Designing a nanobody against a Bradyrhizobium cupin protein

The target is an (S)-ureidoglycine aminohydrolase cupin domain-containing protein from Bradyrhizobium.

Target sequence: MTPVVLKAPVNLPSDSLDSISPVSRPVGEPVSIMRSKVAFHSATDETNVGVWECSPGRWLRQVAEAEFCTFLSGRCTFTPDGGPAVVLEAGDSIYFHANTNGEWNVIEPLRKAYVILPGARSRV

Starting nanobody, numbered sequentially along the chain: EVKLVESGGGLVQPGGSLRLSCAASGSIYPISRMGWYRQTPGKQRDLVADITDKGETNYGDSVKGRFTISRDNTKNTVYLQMNSLKPEDTAVYYCYGKIGIYNKYWGQGTQVTVSS

Structure prediction before any mutation:
């Protein structure tokens, strides 16, 4: 199986990230818009690798899967439920344990390279 | 609110065929990936197949060569043609849709039973 390579993902034009939607659980305004390009999606599990952008705004993260990502540009905070805010910017990485919920506050347009990992599987 | 409605399940003999459909409504945004998972009692759900809005397909190993996924973007509908069905294909088949990398939506499921 050939490695999946993200060549200079910080340099990808935003319009090449053509999967576009607003966040599903916004907090107030502005409502963040996400863009993404999936480089790999596993047929066997939910492993997903790619590049993602998010415009400024506050929104609630509710994701069952674990995730590792490295921020390429922008600035945000993430406030896990029951914990203190963590500041994140270009050069930082974060690992989200499975079922990590909390609040994003995207301050500057944010781009990351990510892998979403198989977590504890739930019924469909 | 995005809603997914499956149809086409049922009882079929080994070697037979079924065609599942799933129609999506309630989204003003493109549904970037649509597809099917299945779950048998006592097991985790497995990806059967999915397809992007650009036509890129992905199949689970156990169904490759027997199942074909297709999509009509004008109707926001995904289809699963299931040929050469085996008893091990018996499961509840769930339609899913994905918008971006986080937002997943699920149908209520349709039973497929392959039995003589």
């Amino acid at each position: 199986m050939t490695p999946v390579v993200l060549k200079a993902p910080v340099n990808l034009p935003s319009d090449s990230l053509d999967s576009i939607s607003p966040v599903s659980r916004p907090v107030g305004e502005p409502v963040s818009i996400m863009r993404s390009k999936v480089a790999f999606h596993s047929a066997t599990d939910e492993t997903n690798v790619g590049v993602w952008e998010c415009s400024p705004g506050r929104w609630l993260r509710q994701v069952a899967e674990a995730e590792f990502c490295t921020f390429l540009s922008g600035r945000c905070t993430f406030t896990p439920d029951g914990g203190p805010a963590v500041v994140l910017e270009a050069g930082d990485s974060i690992y989200f344990h499975a079922n990590t919920n909390g609040e994003w506050n995207v301050i500057e347009p944010l781009r990351k390279a990510y892998v979403i990992l198989p977590g504890a599987r739930s019924r469909v | 609110e995005v809603k997914l409605v499956e149809s086409g399940g049922g009882l079929v003999q080994p070697g037979g065929s079924l065609r599942l459909s799933c129609a999506a409504s309630g989204s003003i945004y493109p549904i970037s990936r649509m597809g099917w998972y299945r779950q048998t009692p006592g097991k985790q759900r497995d990806l059967v197949a999915d397809i992007t809005d650009k036509g890129e397909t992905n199949y689970g190993d156990s169904v490759k060569g027997r199942f074909t996924i297709s999509r009509d973007n004008t109707k926001n509908t995904v289809y699963l043609q299931m040929n050469s069905l085996k008893p091990e294909d018996t499961a509840v088949y769930y339609c899913y849709g994905k918008i971006g990398i986080y937002n997943k939506y699920w149908g209520q499921g349709t039973q497929v039973t392959v039995s003589s």

Every structure and outcome here is a computed prediction, and none rests on a binding measurement.

Q: What do N58->Q in the nanobody's CDR2 and I99->L in its CDR3 do together?

A: Predicted binding is improved, making this the best design so far. N58 only rests against target A43, while the longer glutamine adds hydrogen bonds to target H41 and the A43 backbone. L99 lies against target S21, as isoleucine does. Elsewhere, binder Y102 gains contact with target M34, and binder Y29 loses target S21. This design alone cannot separate the two substitutions.

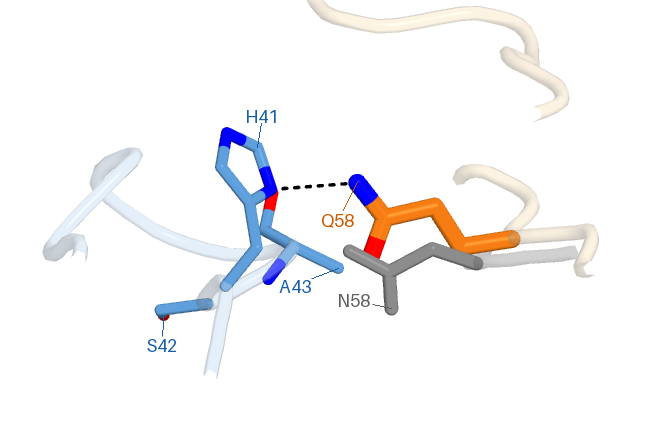
N58->Q beside target H41, S42 and A43, with the old side chain gray, the new one orange and target residues blue. Here and below, any dashes link polar atoms that lie close in one sampled model; the text counts only contacts that most of the models share.

Q: What if Q58->N restores the asparagine while L99 stays?

A: Predicted binding is essentially unchanged. Both hydrogen bonds disappear, leaving only the contact with target A43, which suggests that I99->L supplies most of the earlier gain. The best design so far keeps Q58 and L99.

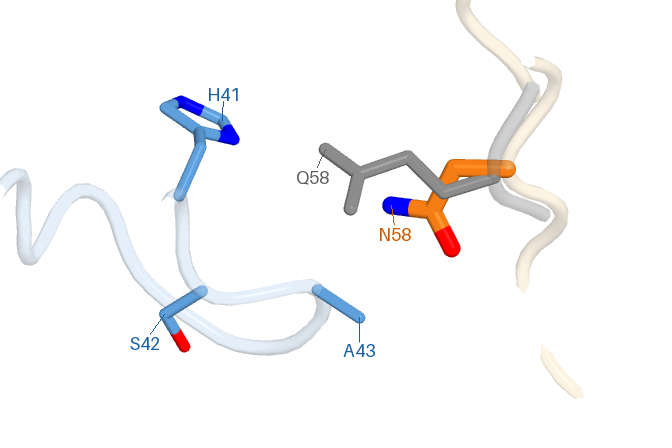
Q58->N beside target H41, S42 and A43.

Q: How does Y96->N, at the base of CDR3, fare?

A: The predicted effect is strongly positive, and N96 is carried forward. Y96 only grazes target E46, and asparagine has no steady contact of its own. However, binder K98 now forms a salt bridge with E46, while Q58 loses its bond to the target A43 backbone. Removing the bulky ring may give the opposite charges room to meet.

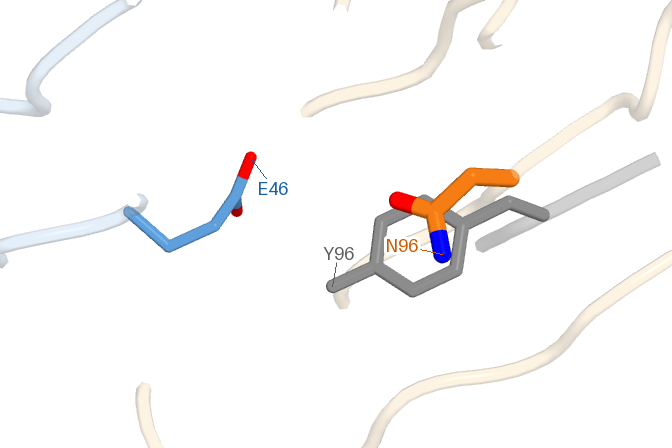
Y96->N near target E46.

Q: What follows from Y102->K in CDR3?

A: The nanobody is far less likely to bind, by the model, and Y102 stays. The tyrosine sits among target M34, W52, W59, V63, E67 and I116, and hydrogen-bonds to E67 and K112. With lysine, the complex cannot be placed reliably. A flexible, charged chain probably makes a poor replacement for a ring in this largely hydrophobic pocket.

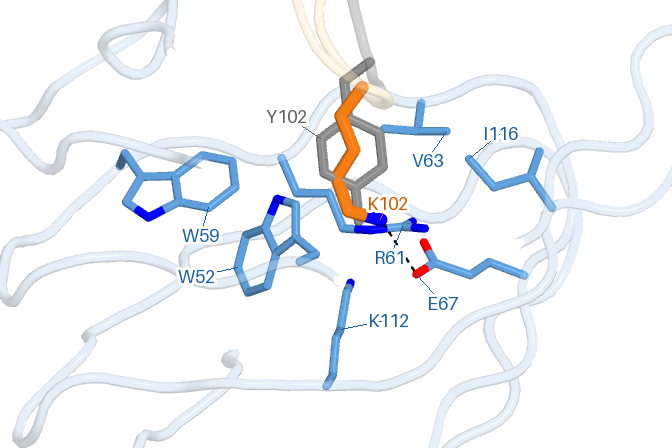
Y102->K with target W52, W59, V63, E67 and K112.

Q: And I101->T, at the neighboring position?

A: This substitution is predicted to be very harmful and is dropped. I101 nestles against target W52, Y114 and I116, but the smaller, more polar threonine reaches only I116. The nanobody also shifts, so its R33 leaves target H41 and its Q58 leaves H41 and A43. Isoleucine's hydrophobic bulk seems to help seat the whole binder.

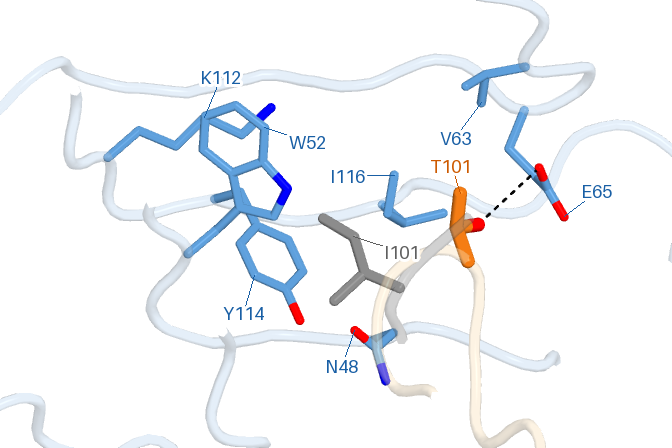
I101->T with target W52, Y114 and I116.

Q: What does G100->R do in the same loop?

A: Predicted binding is sharply reduced, so glycine remains. G100 brushes target S19, S21 and S36, and with arginine the model finds no dependable arrangement. There may be no room for a large side chain, or the loop may need glycine's backbone flexibility.

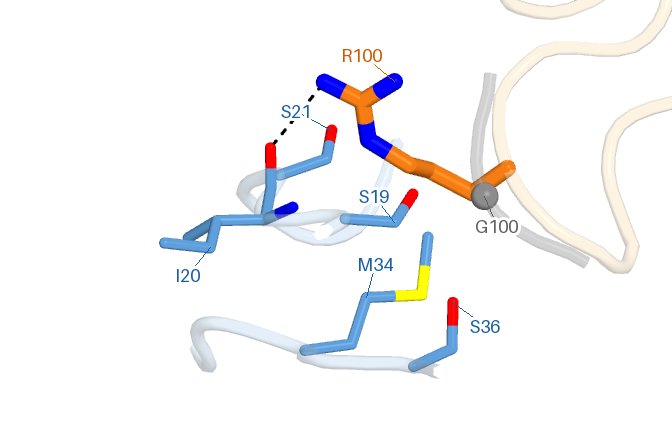
G100->R near target S19, S21 and S36.

Q: How does Q58->N behave now that the best design so far contains N96?

A: The predicted effect is negative, and Q58 is retained. Here glutamine hydrogen-bonds to both the side chain and the backbone of target H41 and touches A43, while asparagine merely skims A43. Since the same substitution makes little difference with Y96 present, the value of glutamine's reach appears to depend on the rest of the interface.

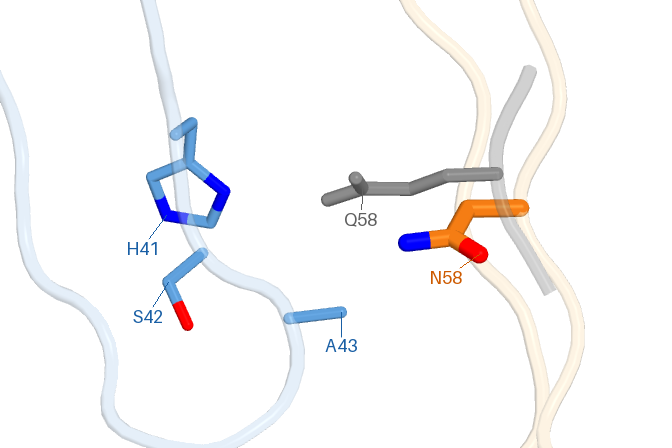
Q58->N next to target H41, S42 and A43.

Q: What happens with R33->S in CDR1?

A: By the model, binding becomes much less likely, so R33 stays. Arginine lies against target H41, whereas serine holds no lasting contact. Binder K98 picks up H41 but gives up its salt bridge with target E46, and Q58 loses hydrogen bonding to H41. The long arginine may help organize its neighbors.

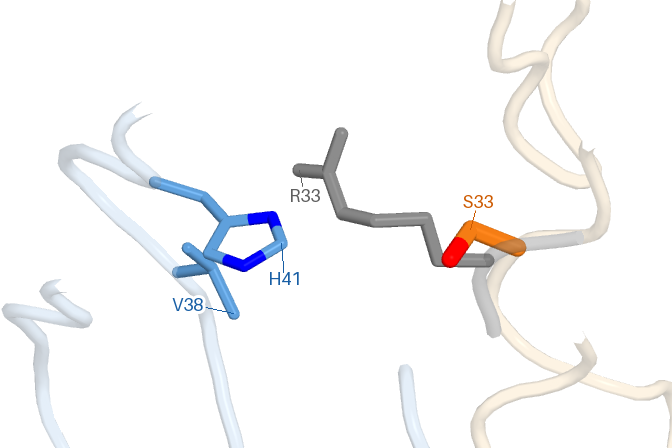
R33->S near target V38 and H41.

Q: What is the effect of Y29->H, also in CDR1?

A: It is predicted to be harmful and is not kept. Y29 covers target I20 and P22, while histidine touches only I20. A smaller, more polar ring probably suits this nonpolar patch less well.

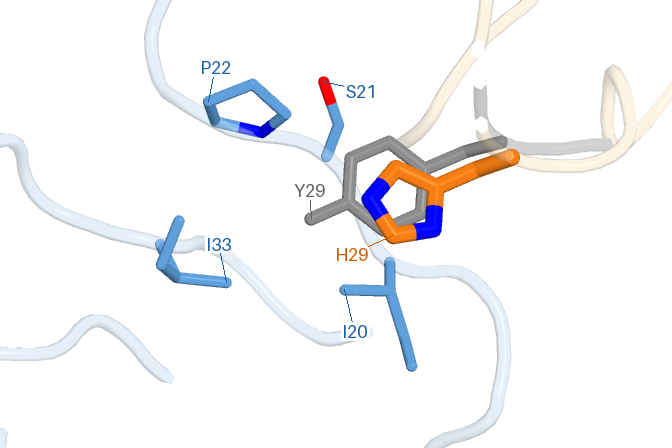
Y29->H with target I20, S21 and P22.

Q: Where does S32->Y in CDR1 lead?

A: The substitution is predicted to be harmless but brings no clear gain, so S32 stays. Serine's hydrogen bond to target S19 gives way to ring contacts with S19 and V38, and framework Q44 gains a hydrogen bond to target R121. These changes seem roughly to cancel.

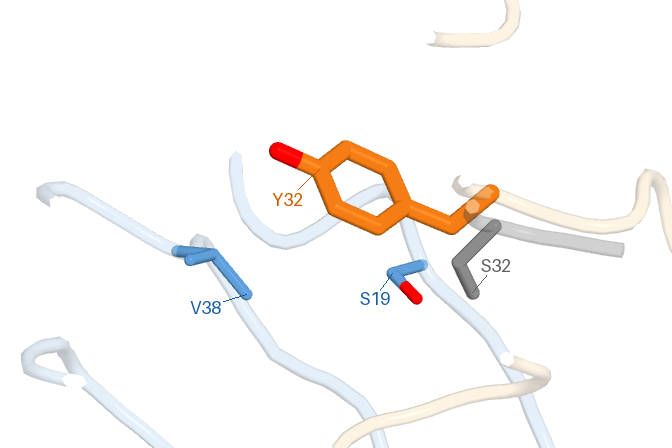
S32->Y beside target S19 and V38.

Q: What about combining R33->L with I101->H?

A: The predicted effect is strongly negative, and neither is adopted. Binder R33 normally meets target H41, and I101 meets target W52, Y114 and I116, but this design yields no trustworthy complex. Both positions are sensitive in earlier designs, so either substitution, or both, could be responsible.

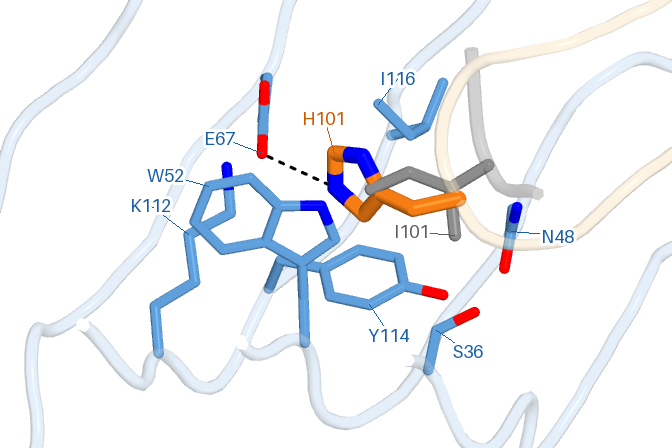
I101->H with target W52, Y114 and I116.

Q: How does the model respond to N103->L in CDR3?

A: It rates the nanobody more likely to bind, and this becomes the best design so far. Asparagine hydrogen-bonds to target S21, whereas leucine settles against target P22 and S24. Binder L99 also gains contact with P22. Nonpolar contact around the proline ring appears to be worth more than the lost bond.

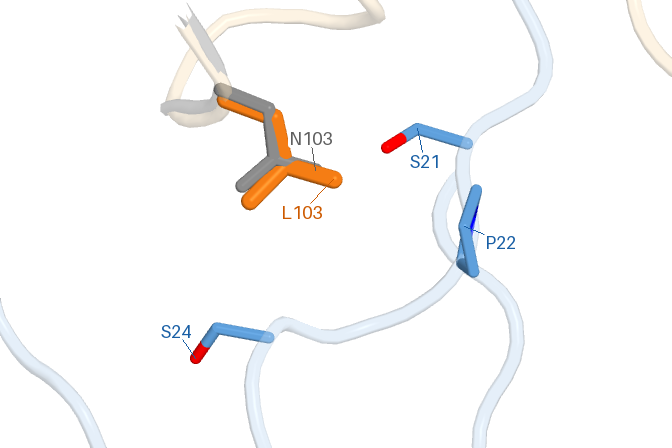
N103->L beside target S21, P22 and S24.

Q: What results from L99->A together with Y102->G?

A: Predicted binding is greatly reduced, and both are discarded. L99 touches target S21 and P22 and makes a backbone hydrogen bond to S21, while Y102 fills the pocket by target W52 and W59. With both trimmed, the model cannot settle on a binding position. Losing the tyrosine might be enough, so the cost of alanine remains unknown.

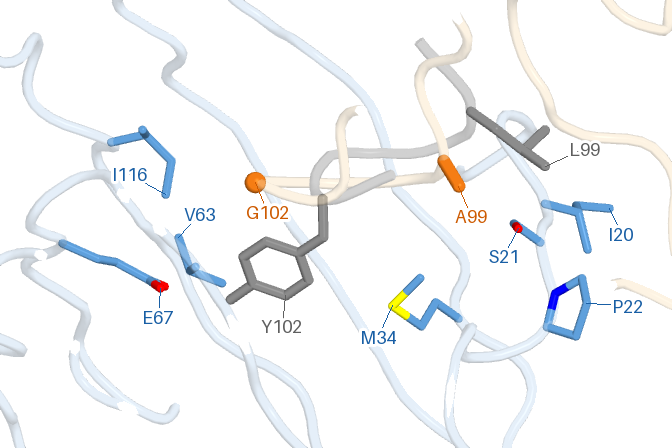
Y102->G and L99->A with target S21, P22, M34, V63 and E67.

Q: What does L103->W change?

A: It is predicted to be very harmful, and leucine stays. Tryptophan touches target V23, S24, M34 and W59 but abandons P22. Binder L99 also loses P22, and Y102 loses target M34. Although the large ring reaches more residues, it seems to disturb its neighbors' fit.

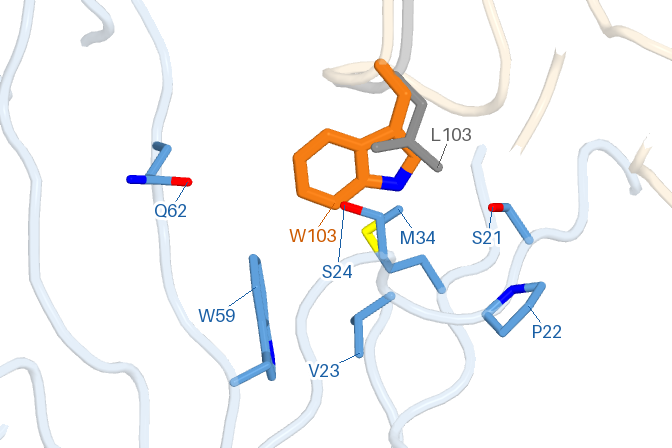
L103->W with target P22, V23, S24, M34 and W59.

Q: And L103->R?

A: Predicted binding is reduced, so L103 again remains. Arginine hydrogen-bonds to target S21 and the P22 backbone and still touches S24, and binder K98 gains target H41. However, L99 loses P22, and Y102 loses target W52 and W59. The new bonds apparently fail to repay that lost hydrophobic contact.

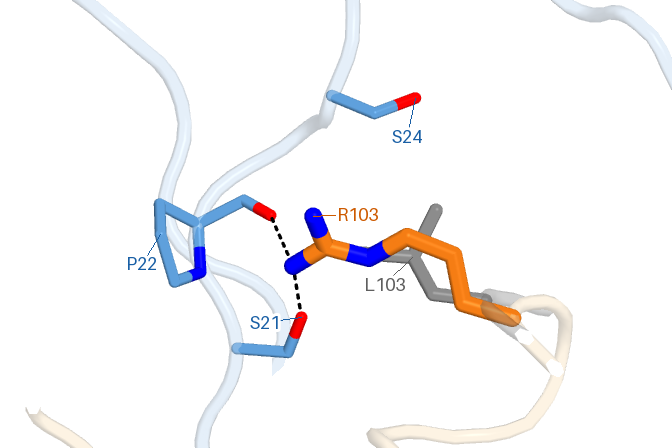
L103->R beside target S21, P22 and S24.

Q: What comes of Y102->F?

A: The predicted effect is severely negative, and tyrosine is kept. Phenylalanine retains the ring but lacks the hydroxyl that can hydrogen-bond to target E67 and K112, and no reliable complex emerges. This suggests that those charged residues need a polar partner inside the pocket.

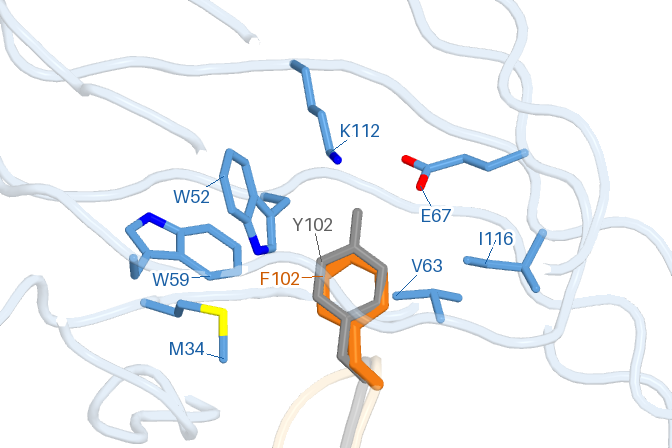
Y102->F with target W52, W59, E67 and K112.

Q: How does Y102->I compare with the best design so far?

A: It is far less likely to bind, by the model, and is set aside. Its placement is too uncertain to describe contacts. Isoleucine is hydrophobic, but offers neither a flat ring for target W52 and W59 nor a partner for E67 and K112.

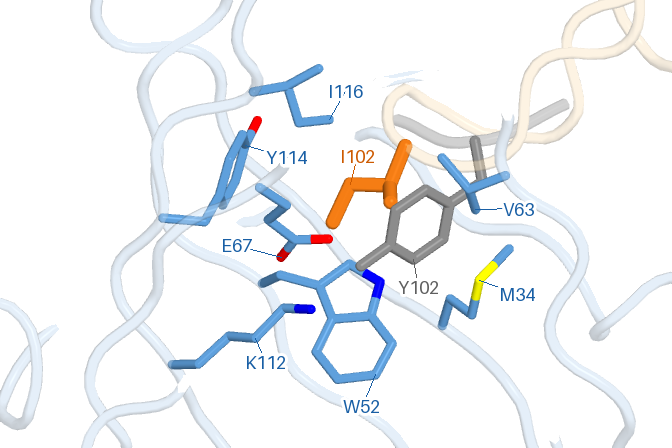
Y102->I with target M34, W52, E67 and K112.

Q: What does Y102->Q do?

A: Predicted binding is heavily reduced, and Y102 stays. Glutamine could in principle hydrogen-bond to target E67 or K112, yet the model again fails to position the nanobody with confidence. Taken together, the variants suggest that the pocket needs both the ring and its hydroxyl.

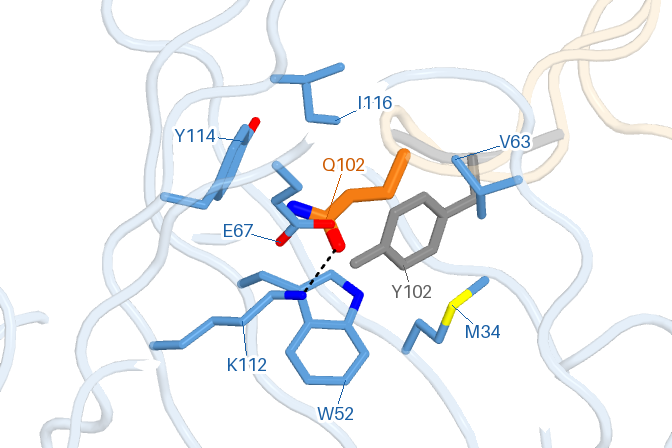
Y102->Q with target W52, V63, E67 and K112.

The best design overall carries N58->Q, Y96->N, I99->L and N103->L. Its predicted binding is greatly improved over the start, and its interface is modelled with confidence.

Final nanobody: EVKLVESGGGLVQPGGSLRLSCAASGSIYPISRMGWYRQTPGKQRDLVADITDKGETQYGDSVKGRFTISRDNTKNTVYLQMNSLKPEDTAVYYCNGKLGIYLKYWGQGTQVTVSS

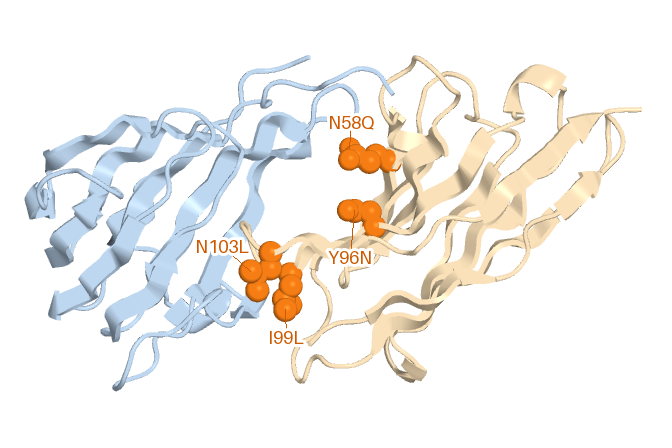
The whole final complex, with the target pale blue, the binder pale orange and side chains that differ from the start as orange spheres.

For this target, the predictions favor an interface centered on CDR3. Binder position 102 wants tyrosine, with its ring among target M34, W52, W59, V63 and I116 and its hydroxyl toward E67 and K112. Beside it, they favor hydrophobic isoleucine at 101 and glycine at 100. Leucines at 99 and 103, together with Y29, cover the stretch around target P22.

Around this core, the predictions favor long polar side chains, R33 and Q58, at target H41. They also favor asparagine over tyrosine at 96, which seems to let K98 pair with target E46. Binder K54 and K104 form modelled salt bridges with target D18 and E65, though neither is tested by substitution. Position 32 accepts serine or tyrosine.

The predictions argue against replacing Y102, even with phenylalanine, and against shrinking positions 29, 33 or 101. They also disfavor arginine at 100 and tryptophan or arginine at 103, where extra contacts come at the expense of neighboring residues.